The starting design is an 89-residue minibinder with three helices and two strands, set against a SUMF1/EgtB/PvdO family nonheme iron enzyme, or possibly one domain of it.

Target: MERQTVEESDRKQRRDHIQEANGYRLPTEAEWEYAASGGQMSANYLYSGSNDANEVAWYWRNAGDQYLSGDWNWPAIENNHDRTQSVGSRKSNELGLYDMSGNVREWCWDWFEDTEYGSGLFRAVRGGGWMGDVVSSELTYRGKFEASGMGPDQGFRVVRNGD

Starting binder: NFPNRIIIHHQPNPDNEETSKLPEILSEALSEAEDDEPSQSKAIKEAFIKFLKKYGDDLPEDIDDLSLEELLEILKKQGVQIPKTPVRQ

Here is the predicted structure of the unmutated complex.
Amino acid sequence: MERQTVEESDRKQRRDHIQEANGYRLPTEAEWEYAASGGQMSANYLYSGSNDANEVAWYWRNAGDQYLSGDWNWPAIENNHDRTQSVGSRKSNELGLYDMSGNVREWCWDWFEDTEYGSGLFRAVRGGGWMGDVVSSELTYRGKFEASGMGPDQGFRVVRNGD
Amino acid sequence: NFPNRIIIHHQPNPDNEETSKLPEILSEALSEAEDDEPSQSKAIKEAFIKFLKKYGDDLPEDIDDLSLEELLEILKKQGVQIPKTPVRQ
């Protein structure tokens, strides 16, 4: 109790001292793609950090017990125990960022413009996830997902302006 | 054209099924937020607090007053995967 009260006071004082105007947010698609491509250090890879998806990405063929061949097949994927993998377990990209290709699809700020339904229903998702194939993990692939949707390979990352 | 620094945090943790609930709670909070940075930042903070109150252990009494950075450290301790953030690259 007493030790926690001291820690609480110390945390509050640090917040007051270093409080900034900038907050955290979802990246825009442009920000996401710039980071995934390696930014100023870009080597112009197909995936984030490599032209070989197996070096940098977890996707349906490699996210389970063994490497799956053949066509995409849910029973085979399920029986292989495919799942989200630990972050940073593949090679990083040119900026030292991990898992921007594969593992989980990542929410972006942008609403995805849908010609049937317009904006406001789907958000953009980038990077592809472990349930998908390598095409969805390419740097330029633009996915969409219902704004309130859920999925086993859905996640996010947040950004803040550096100033 | 872009911010010089990006702080990036990634989840869920395959060894902790509860962490898969954070993207769900976040998605719900963001769907109700105004389309601006302060509103989104507030929604993210509220989602993190909501997740921690429901699924976390040994939470500090001042959790509602914590900064996003402090909340991220607690999330890491609760099993949310947060990769190292690159700086100045």
């Amino acid at each position: 109790m007493e030790r926690q009260t001291v820690e609480e006071s110390d945390r509050k004082q640090r917040r007051d001292h270093i409080q900034e105007a900038n907050g955290y947010r979802l990246p825009t698609e442009a920000e996401w793609e710039y980071a995934a491509s390696g930014g100023q250090m870009s080597a112009n890879y197909l995936y984030s950090g490599s032209n070989d998806a197996n070096e940098v990405a977890w996707y349906w063929r490699n996210a389970g017990d063994q490497y799956l061949s053949g066509d995409w097949n849910w029973p085979a994927i399920e029986n292989n125990h495919d799942r989200t993998q630990s972050v940073g377990s593949r090679k990083s990209n040119e900026l030292g960022l991990y898992d921007m290709s594969g593992n989980v699809r990542e929410w972006c700020w942008d609403w995805f413009e849908d010609t049937e339904y317009g904006s406001g229903l789907f958000r953009a998702v980038r990077g592809g996830g472990w349930m998908g194939d390598v095409v969805s993990s390419e740097l330029t692939y633009r996915g969409k997902f219902e704004a309130s949707g859920m999925g086993p390979d859905q996640g996010f990352r947040v950004v803040r302006n550096g100033d | 054209n872009f911010p010089n620094r990006i702080i990036i945090h990634h989840q869920p943790n395959p060894d902790n099924e509860e962490t898969s609930k954070l993207p769900e709670i976040l998605s719900e909070a963001l769907s109700e937020a105004e389309d601006d940075e302060p509103s989104q930042s507030k929604a993210i903070k509220e989602a993190f607090i909501k997740f921690l109150k429901k699924y976390g252990d040994d939470l500090p009494e001042d959790i509602d007053d914590l900064s996003l950075e402090e909340l991220l450290e607690i999330l890491k301790k609760q099993g949310v995967q947060i990769p190292k953030t690159p700086v100045r690259q």

The binder's first helix lies along target Trp107, Met150 and Phe156. Its second meets target Arg25 and Trp109, its third covers target Tyr24, and its strands reach target Arg160, Val87 and Leu97. All structures and binding effects here are computed predictions, not experimental measurements. Each mutant is built on the best design so far, the incumbent.

## Mutant 1: Arg5 to Leu, Ile8 to Leu, Pro23 to Arg

Arg5 and Ile8, in the first strand, only graze the target, while Pro23 in the first helix rests on target Gly155 and Phe156. Of the two designs, the incumbent is by far the better predicted binder.

The mutant cannot be placed reliably, so there are no new contacts to read. A long, charged arginine may not fit where proline sat, but the three swaps cannot be separated.

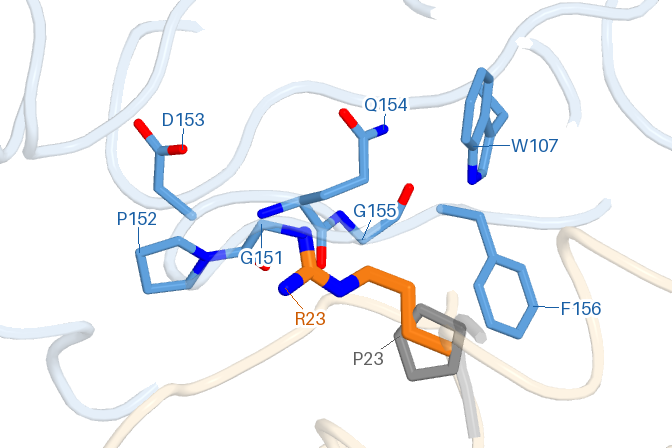
Pro23 to Arg, overlaid on the earlier pose near target Gly155 and Phe156, with the old side chain gray, the new one orange and target residues blue. Each close-up shows one of several predicted models, with close polar atoms joined by dashes; the description keeps to bonds found in a majority of the models.

## Mutant 2: Glu24 to Gln

Glu24, in the first helix, leans on target Met150. The Gln24 form is predicted to perform far better against the target, and it becomes the incumbent.

Glutamine keeps that contact, adds target Gly149 and hydrogen-bonds to the backbone of target Ser148. Binder Arg5 also gains a backbone bond to target Arg160. An amide can donate a hydrogen bond where a carboxylate cannot, which probably suits this loop.

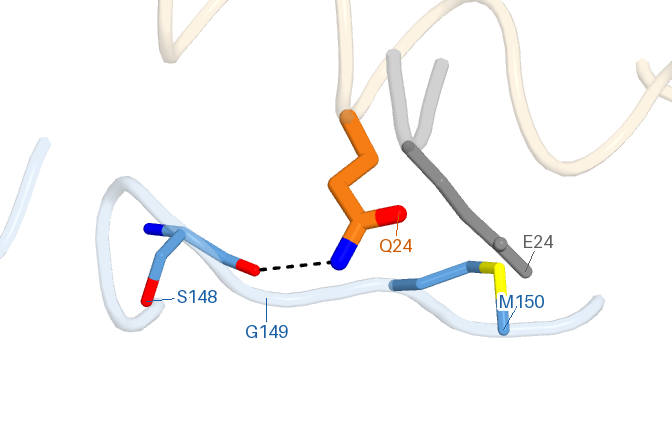
Glu24 to Gln beside target Ser148, Gly149 and Met150.

## Mutant 3: Pro14 to Gly, Gln40 to Val, Pro86 to Val

Loop residue Pro14 touches target Arg83, and Pro86 in the second strand touches target Leu97. Gln40, in the second helix, lies against target Arg25 and Trp109 and hydrogen-bonds to the backbone of target Leu26. This mutant is expected to bind far more loosely than the incumbent.

The pose shifts, Gly14 and Val86 have no lasting contacts, and Val40 keeps only target Trp109. Both the lost hydrogen bond and the added flexibility from removing prolines could contribute.

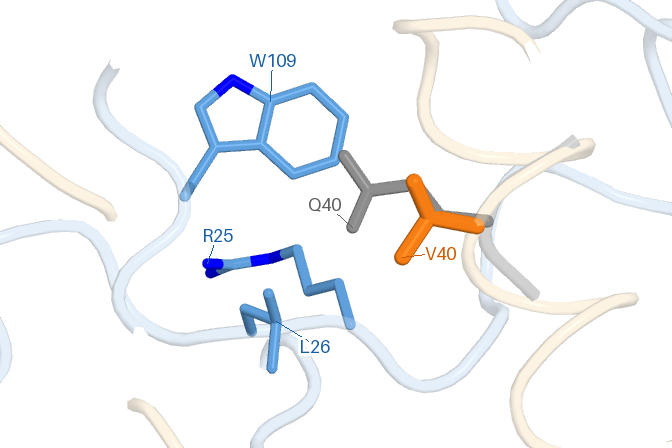
Gln40 to Val near target Arg25, Leu26 and Trp109, with the old binder overlaid on the new pose.

## Mutant 4: Gln40 to Glu

Here Gln40, with its hydrogen bond to the backbone of target Leu26, changes alone. The modelled interface is far less stable than the incumbent's.

Glu40 merely brushes target Ile18 and Tyr24, and binder Asp35 loses its hydrogen bond to target Trp109. Glutamate has nearly the same shape as glutamine, so the site probably needs the neutral amide and its hydrogen bond donor. Valine lacks that too.

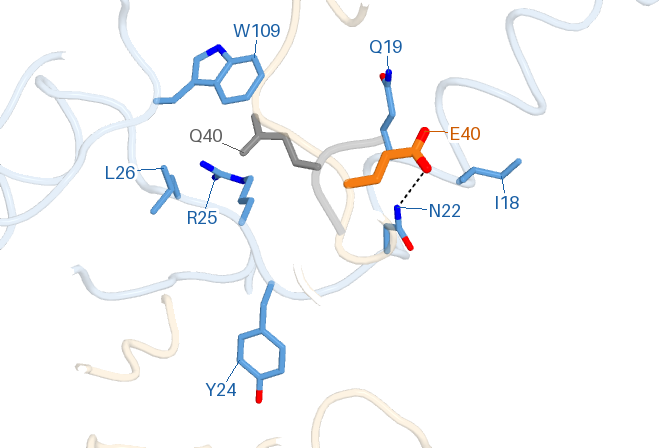
Gln40 to Glu among target Ile18, Tyr24, Arg25, Leu26 and Trp109.

## Mutant 5: Ser27 to Val

Ser27, in the first helix, touches target Trp107 and hydrogen-bonds to target Arg123 and the backbone of target Ala147. Between this mutant and the incumbent, the prediction strongly favors the incumbent.

Val27 touches target Trp107 and Ala147 without those bonds, and binder Pro23 loses its backbone bond to target Trp107. Valine, short and branched near the backbone, may sit awkwardly in the helix and offer too little packing in return.

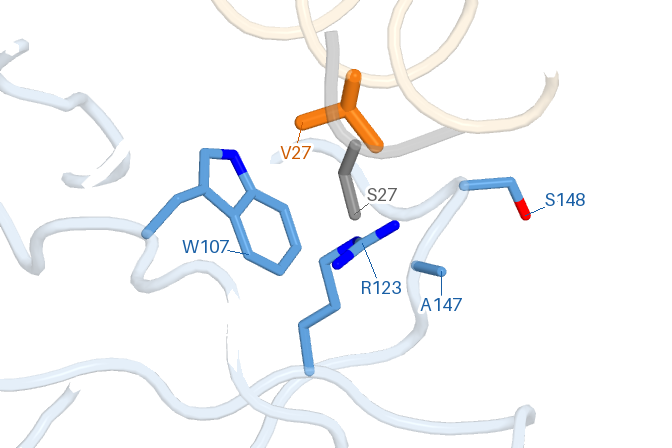
Ser27 to Val beside target Trp107, Arg123 and Ala147.

## Mutant 6: Lys21 to Ala

Lys21, in the first helix, lies against target Met150. The Ala21 form is predicted to perform about on a par with the incumbent, and it is not carried forward.

Alanine hardly reaches the methionine, while binder Pro14 and Gln81 pick up contacts elsewhere. Either the lysine contributes little or those gains offset its loss.

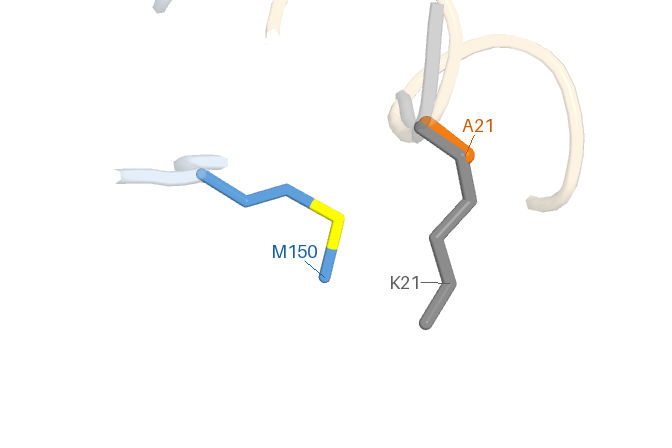
Lys21 to Ala next to target Met150.

## Mutant 7: His10 to Ile, Pro38 to Glu, Ser67 to Thr

His10, in the first strand, touches target Phe156 and pairs with its backbone. Pro38 in the second helix and Ser67 in a loop have no lasting target contacts. Predicted binding is tighter, and all three swaps enter the incumbent.

Ile10 keeps histidine's contacts and also reaches target Val158, while Glu38 and Thr67 stay off the target. Isoleucine suits both a strand and a hydrophobic surface, a plausible explanation, although no mutant isolates it.

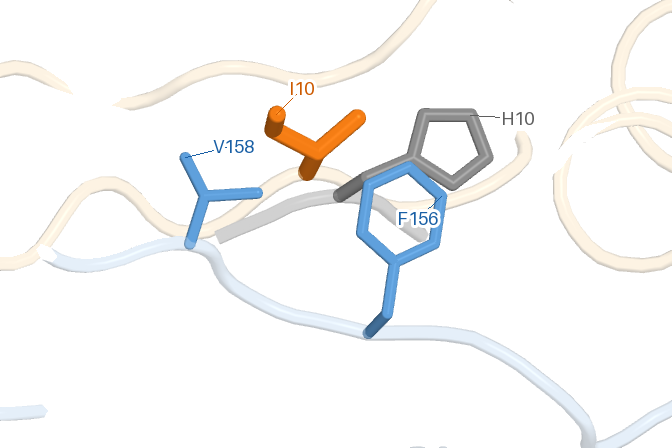
His10 to Ile beside target Phe156 and Val158.

## Mutant 8: Ile6 to Glu, Ile10 to Lys, Glu38 to Lys

Ile6, in the first strand, pairs with the backbone of target Arg160 and touches target Gly162. Ile10 covers target Phe156 and Val158, and Glu38 has no regular partner. The computed interface after these swaps is less stable than the incumbent's.

The binder adopts a different pose in which none of the new residues holds a contact. Charges along the strand's hydrophobic face may disrupt its pairing with the target.

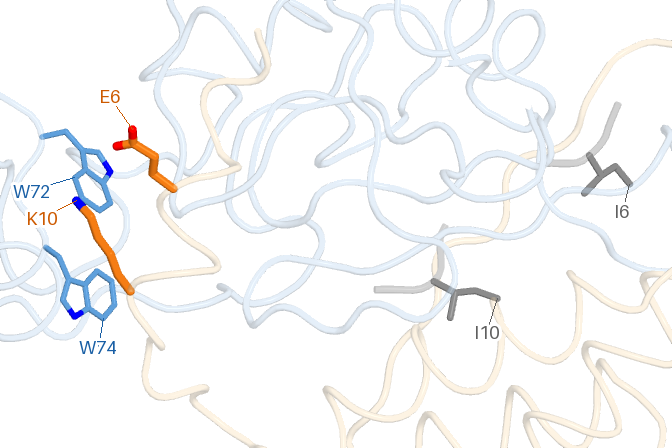
Ile6 to Glu and Ile10 to Lys, with target Trp72 and Trp74 drawn and the old binder overlaid on the new pose.

## Mutant 9: Gln11 to Asn, Pro14 to Tyr, Glu69 to Leu

Gln11, in the first strand, touches target Val87 and Val104 and hydrogen-bonds to target Asn103. Pro14 rests on target Arg83 and Thr84, and Glu69 in the third helix hydrogen-bonds to target Tyr24. Of the two designs, the incumbent is the better predicted binder by a wide margin.

Asn11 keeps target Val87 but bonds to the backbone of target Gln85 instead. Tyr14 moves to target Pro152, and Leu69 touches target Tyr24 without a hydrogen bond. The shorter amide, the bulky ring or the lost carboxylate could each be responsible.

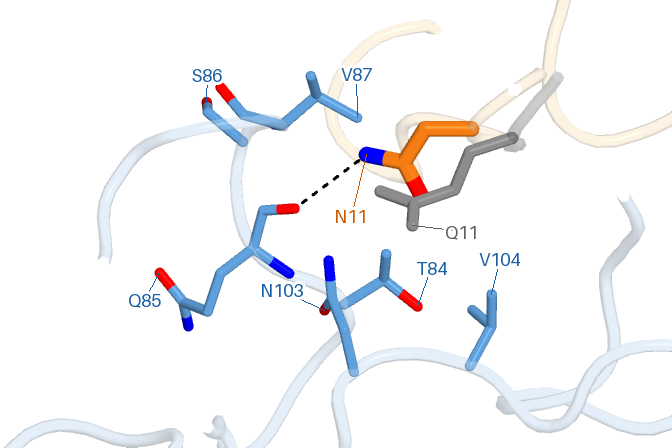
Gln11 to Asn among target Gln85, Val87, Asn103 and Val104.

## Mutant 10: Ile6 to Glu

Ile6, which lies along target Arg160 and Gly162, now changes alone. Against the target, the Glu6 form is predicted to perform worse than the incumbent.

Glutamate loses the glycine contact but keeps the backbone pairing, and adds a salt bridge to target Arg160 and a hydrogen bond to target Tyr24. These contacts do not explain the result. Perhaps they fail to repay the cost of stripping water from a carboxylate.

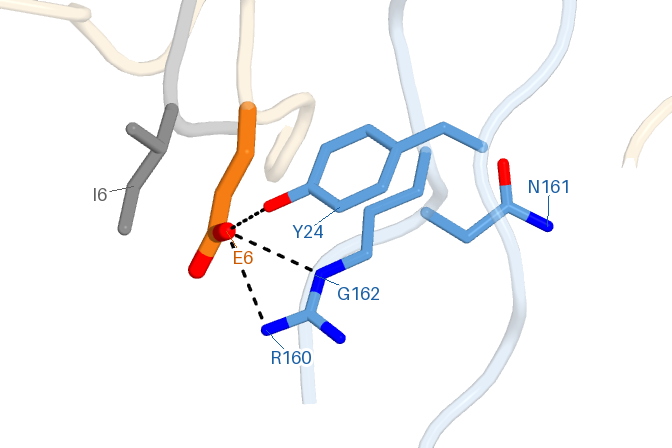
Ile6 to Glu near target Tyr24, Arg160 and Gly162.

## Mutant 11: Leu26 to Trp, Glu37 to Leu

Binder Leu26, in the first helix, sits on target Phe156, and Glu37 in the second forms a salt bridge with target Arg25. Expect much looser binding than the incumbent's, according to the model.

Trp26 still meets target Phe156, but binder Leu22 loses its contact there and Ile10 its backbone bond. Leu37 touches target Ala21, Gly23 and Arg25 with no charge to pair. Crowding by tryptophan is plausible, though the other swap may share the blame.

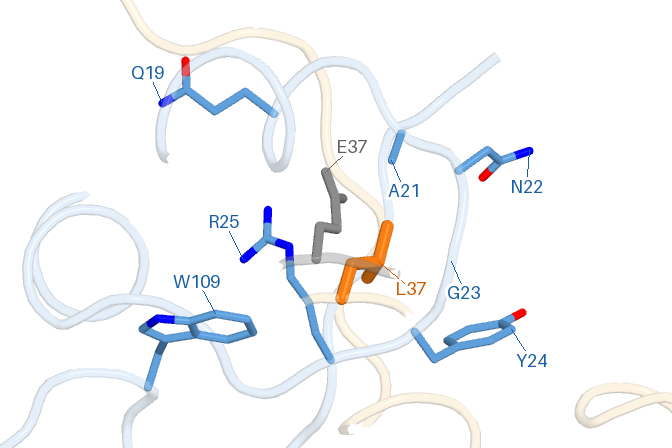
Glu37 to Leu near target Ala21, Gly23 and Arg25.

## Mutant 12: Ile8 to Leu, Lys21 to Gln

Ile8 touches target Tyr24 and pairs with the backbone of target Val158, while Lys21 now only skims target Met150. The interface after these swaps is predicted to be less stable than the incumbent's.

Leu8 keeps those contacts and adds packing against target Val158, and Gln21 has no steady partner. However, binder Ile10 and Glu69 lose their hydrogen bonds to target Phe156 and Tyr24, respectively. Since position 21 tolerated alanine, leucine nudging the strand is a reasonable but unproven explanation.

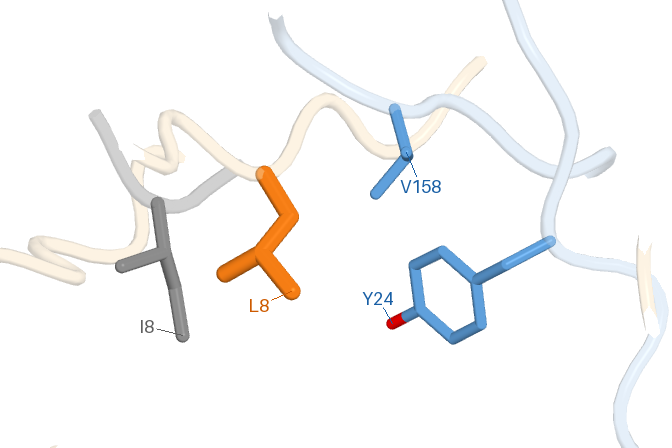
Ile8 to Leu beside target Tyr24 and Val158.

## Mutant 13: Ser31 to Asp, Leu68 to Val

Ser31, in the first helix, is just within reach of target Trp111, Arg123 and Ala147. Leu68, in the third, rests on target Tyr24. The better predicted binder of the two is the mutant, and both swaps are kept.

Asp31 settles against target Trp111 and forms a salt bridge with target Arg123, while Val68 retains the tyrosine contact. The new charge pair looks a likely contributor, though neither swap is tested alone.

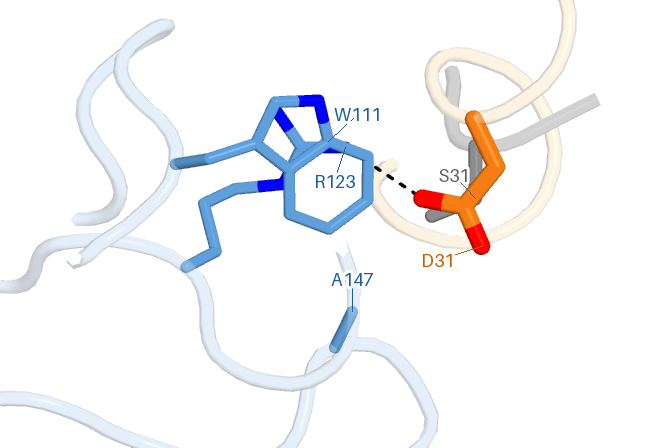
Ser31 to Asp beside target Trp111, Arg123 and Ala147.

## Mutant 14: Leu30 to Lys, Asp31 to Thr, Glu37 to Tyr

Leu30, in the first helix, covers target Leu26 and Trp109. Asp31 and Glu37 pair with target Arg123 and Arg25, respectively. This form is computed to perform far worse than the incumbent.

Both salt bridges disappear, Lys30 leaves the hydrophobic patch for a spot near target Arg123, and binder Gln24 loses its bond to target Ser148. Removing acids while bringing a positive charge close to an arginine probably spoils the charge match.

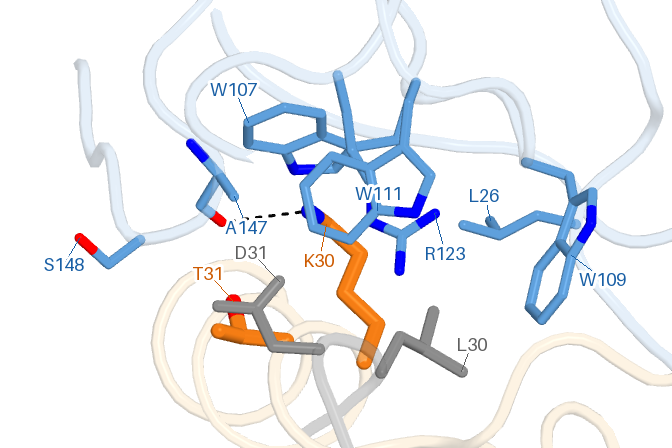
Leu30 to Lys and Asp31 to Thr near target Leu26, Trp109, Trp111 and Arg123.

## Mutant 15: Ile8 to Val, Ser27 to Met, Pro83 to Gln

Ile8 meets target Tyr24 and Val158, Ser27 hydrogen-bonds to target Arg123 and Ala147, and Pro83 in the second strand touches target Val87. Binding is predicted to be tighter than the incumbent's, and all three swaps are kept.

Val8 preserves the backbone pairing and adds packing against target Val158. Gln83 adds target Tyr98 and a hydrogen bond to the backbone of target Gly88. Met27 gives up serine's bonds but stretches across target Trp107, Arg123 and Ala147. Its flexible chain may compensate where valine could not, or the other swaps may cover a loss.

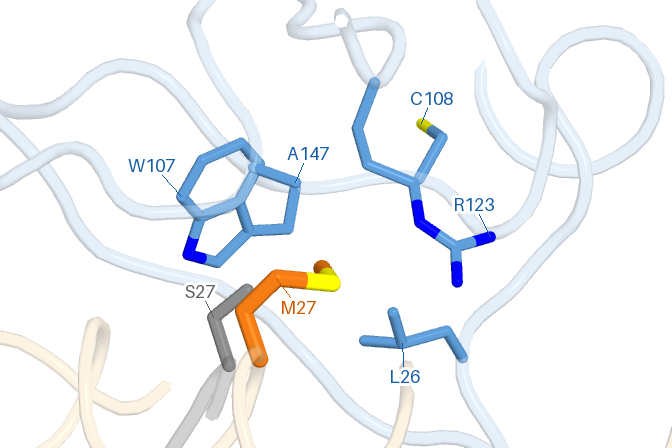
Ser27 to Met among target Trp107, Arg123 and Ala147.

## The resulting design

Mutant 15 is the overall best, with a confidently modelled interface and far better predicted binding than the start. It carries Val8, Ile10, Gln24, Met27, Asp31, Glu38, Thr67, Val68 and Gln83.

Final binder: NFPNRIIVHIQPNPDNEETSKLPQILMEALDEAEDDEESQSKAIKEAFIKFLKKYGDDLPEDIDDLTVEELLEILKKQGVQIQKTPVRQ

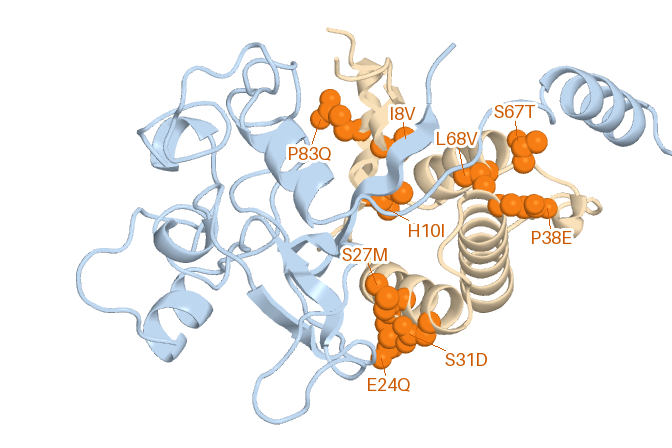
The final complex, with the target pale blue, the binder pale orange and side chains that differ from the start as orange spheres.

The predictions favor a first strand paired with target Phe156, Val158 and Arg160, carrying isoleucine or valine at binder positions 6, 8 and 10. They also favor glutamine over glutamate at binder positions 24 and 40, where the amide bonds to target backbone. Single swaps make that the firmest lesson.

With less certainty, the combined swaps favor binder Pro23 and Leu26 against target Phe156, a hydrophobic residue at 30, an acid at 31 facing target Arg123, and hydrogen-bonding side chains at 11, 69 and 83. Binder position 27 accommodates serine or methionine, but valine fares poorly. The predictions argue against charges on the strand's hydrophobic face, extra bulk around target Phe156 and positive charge near target Arg123.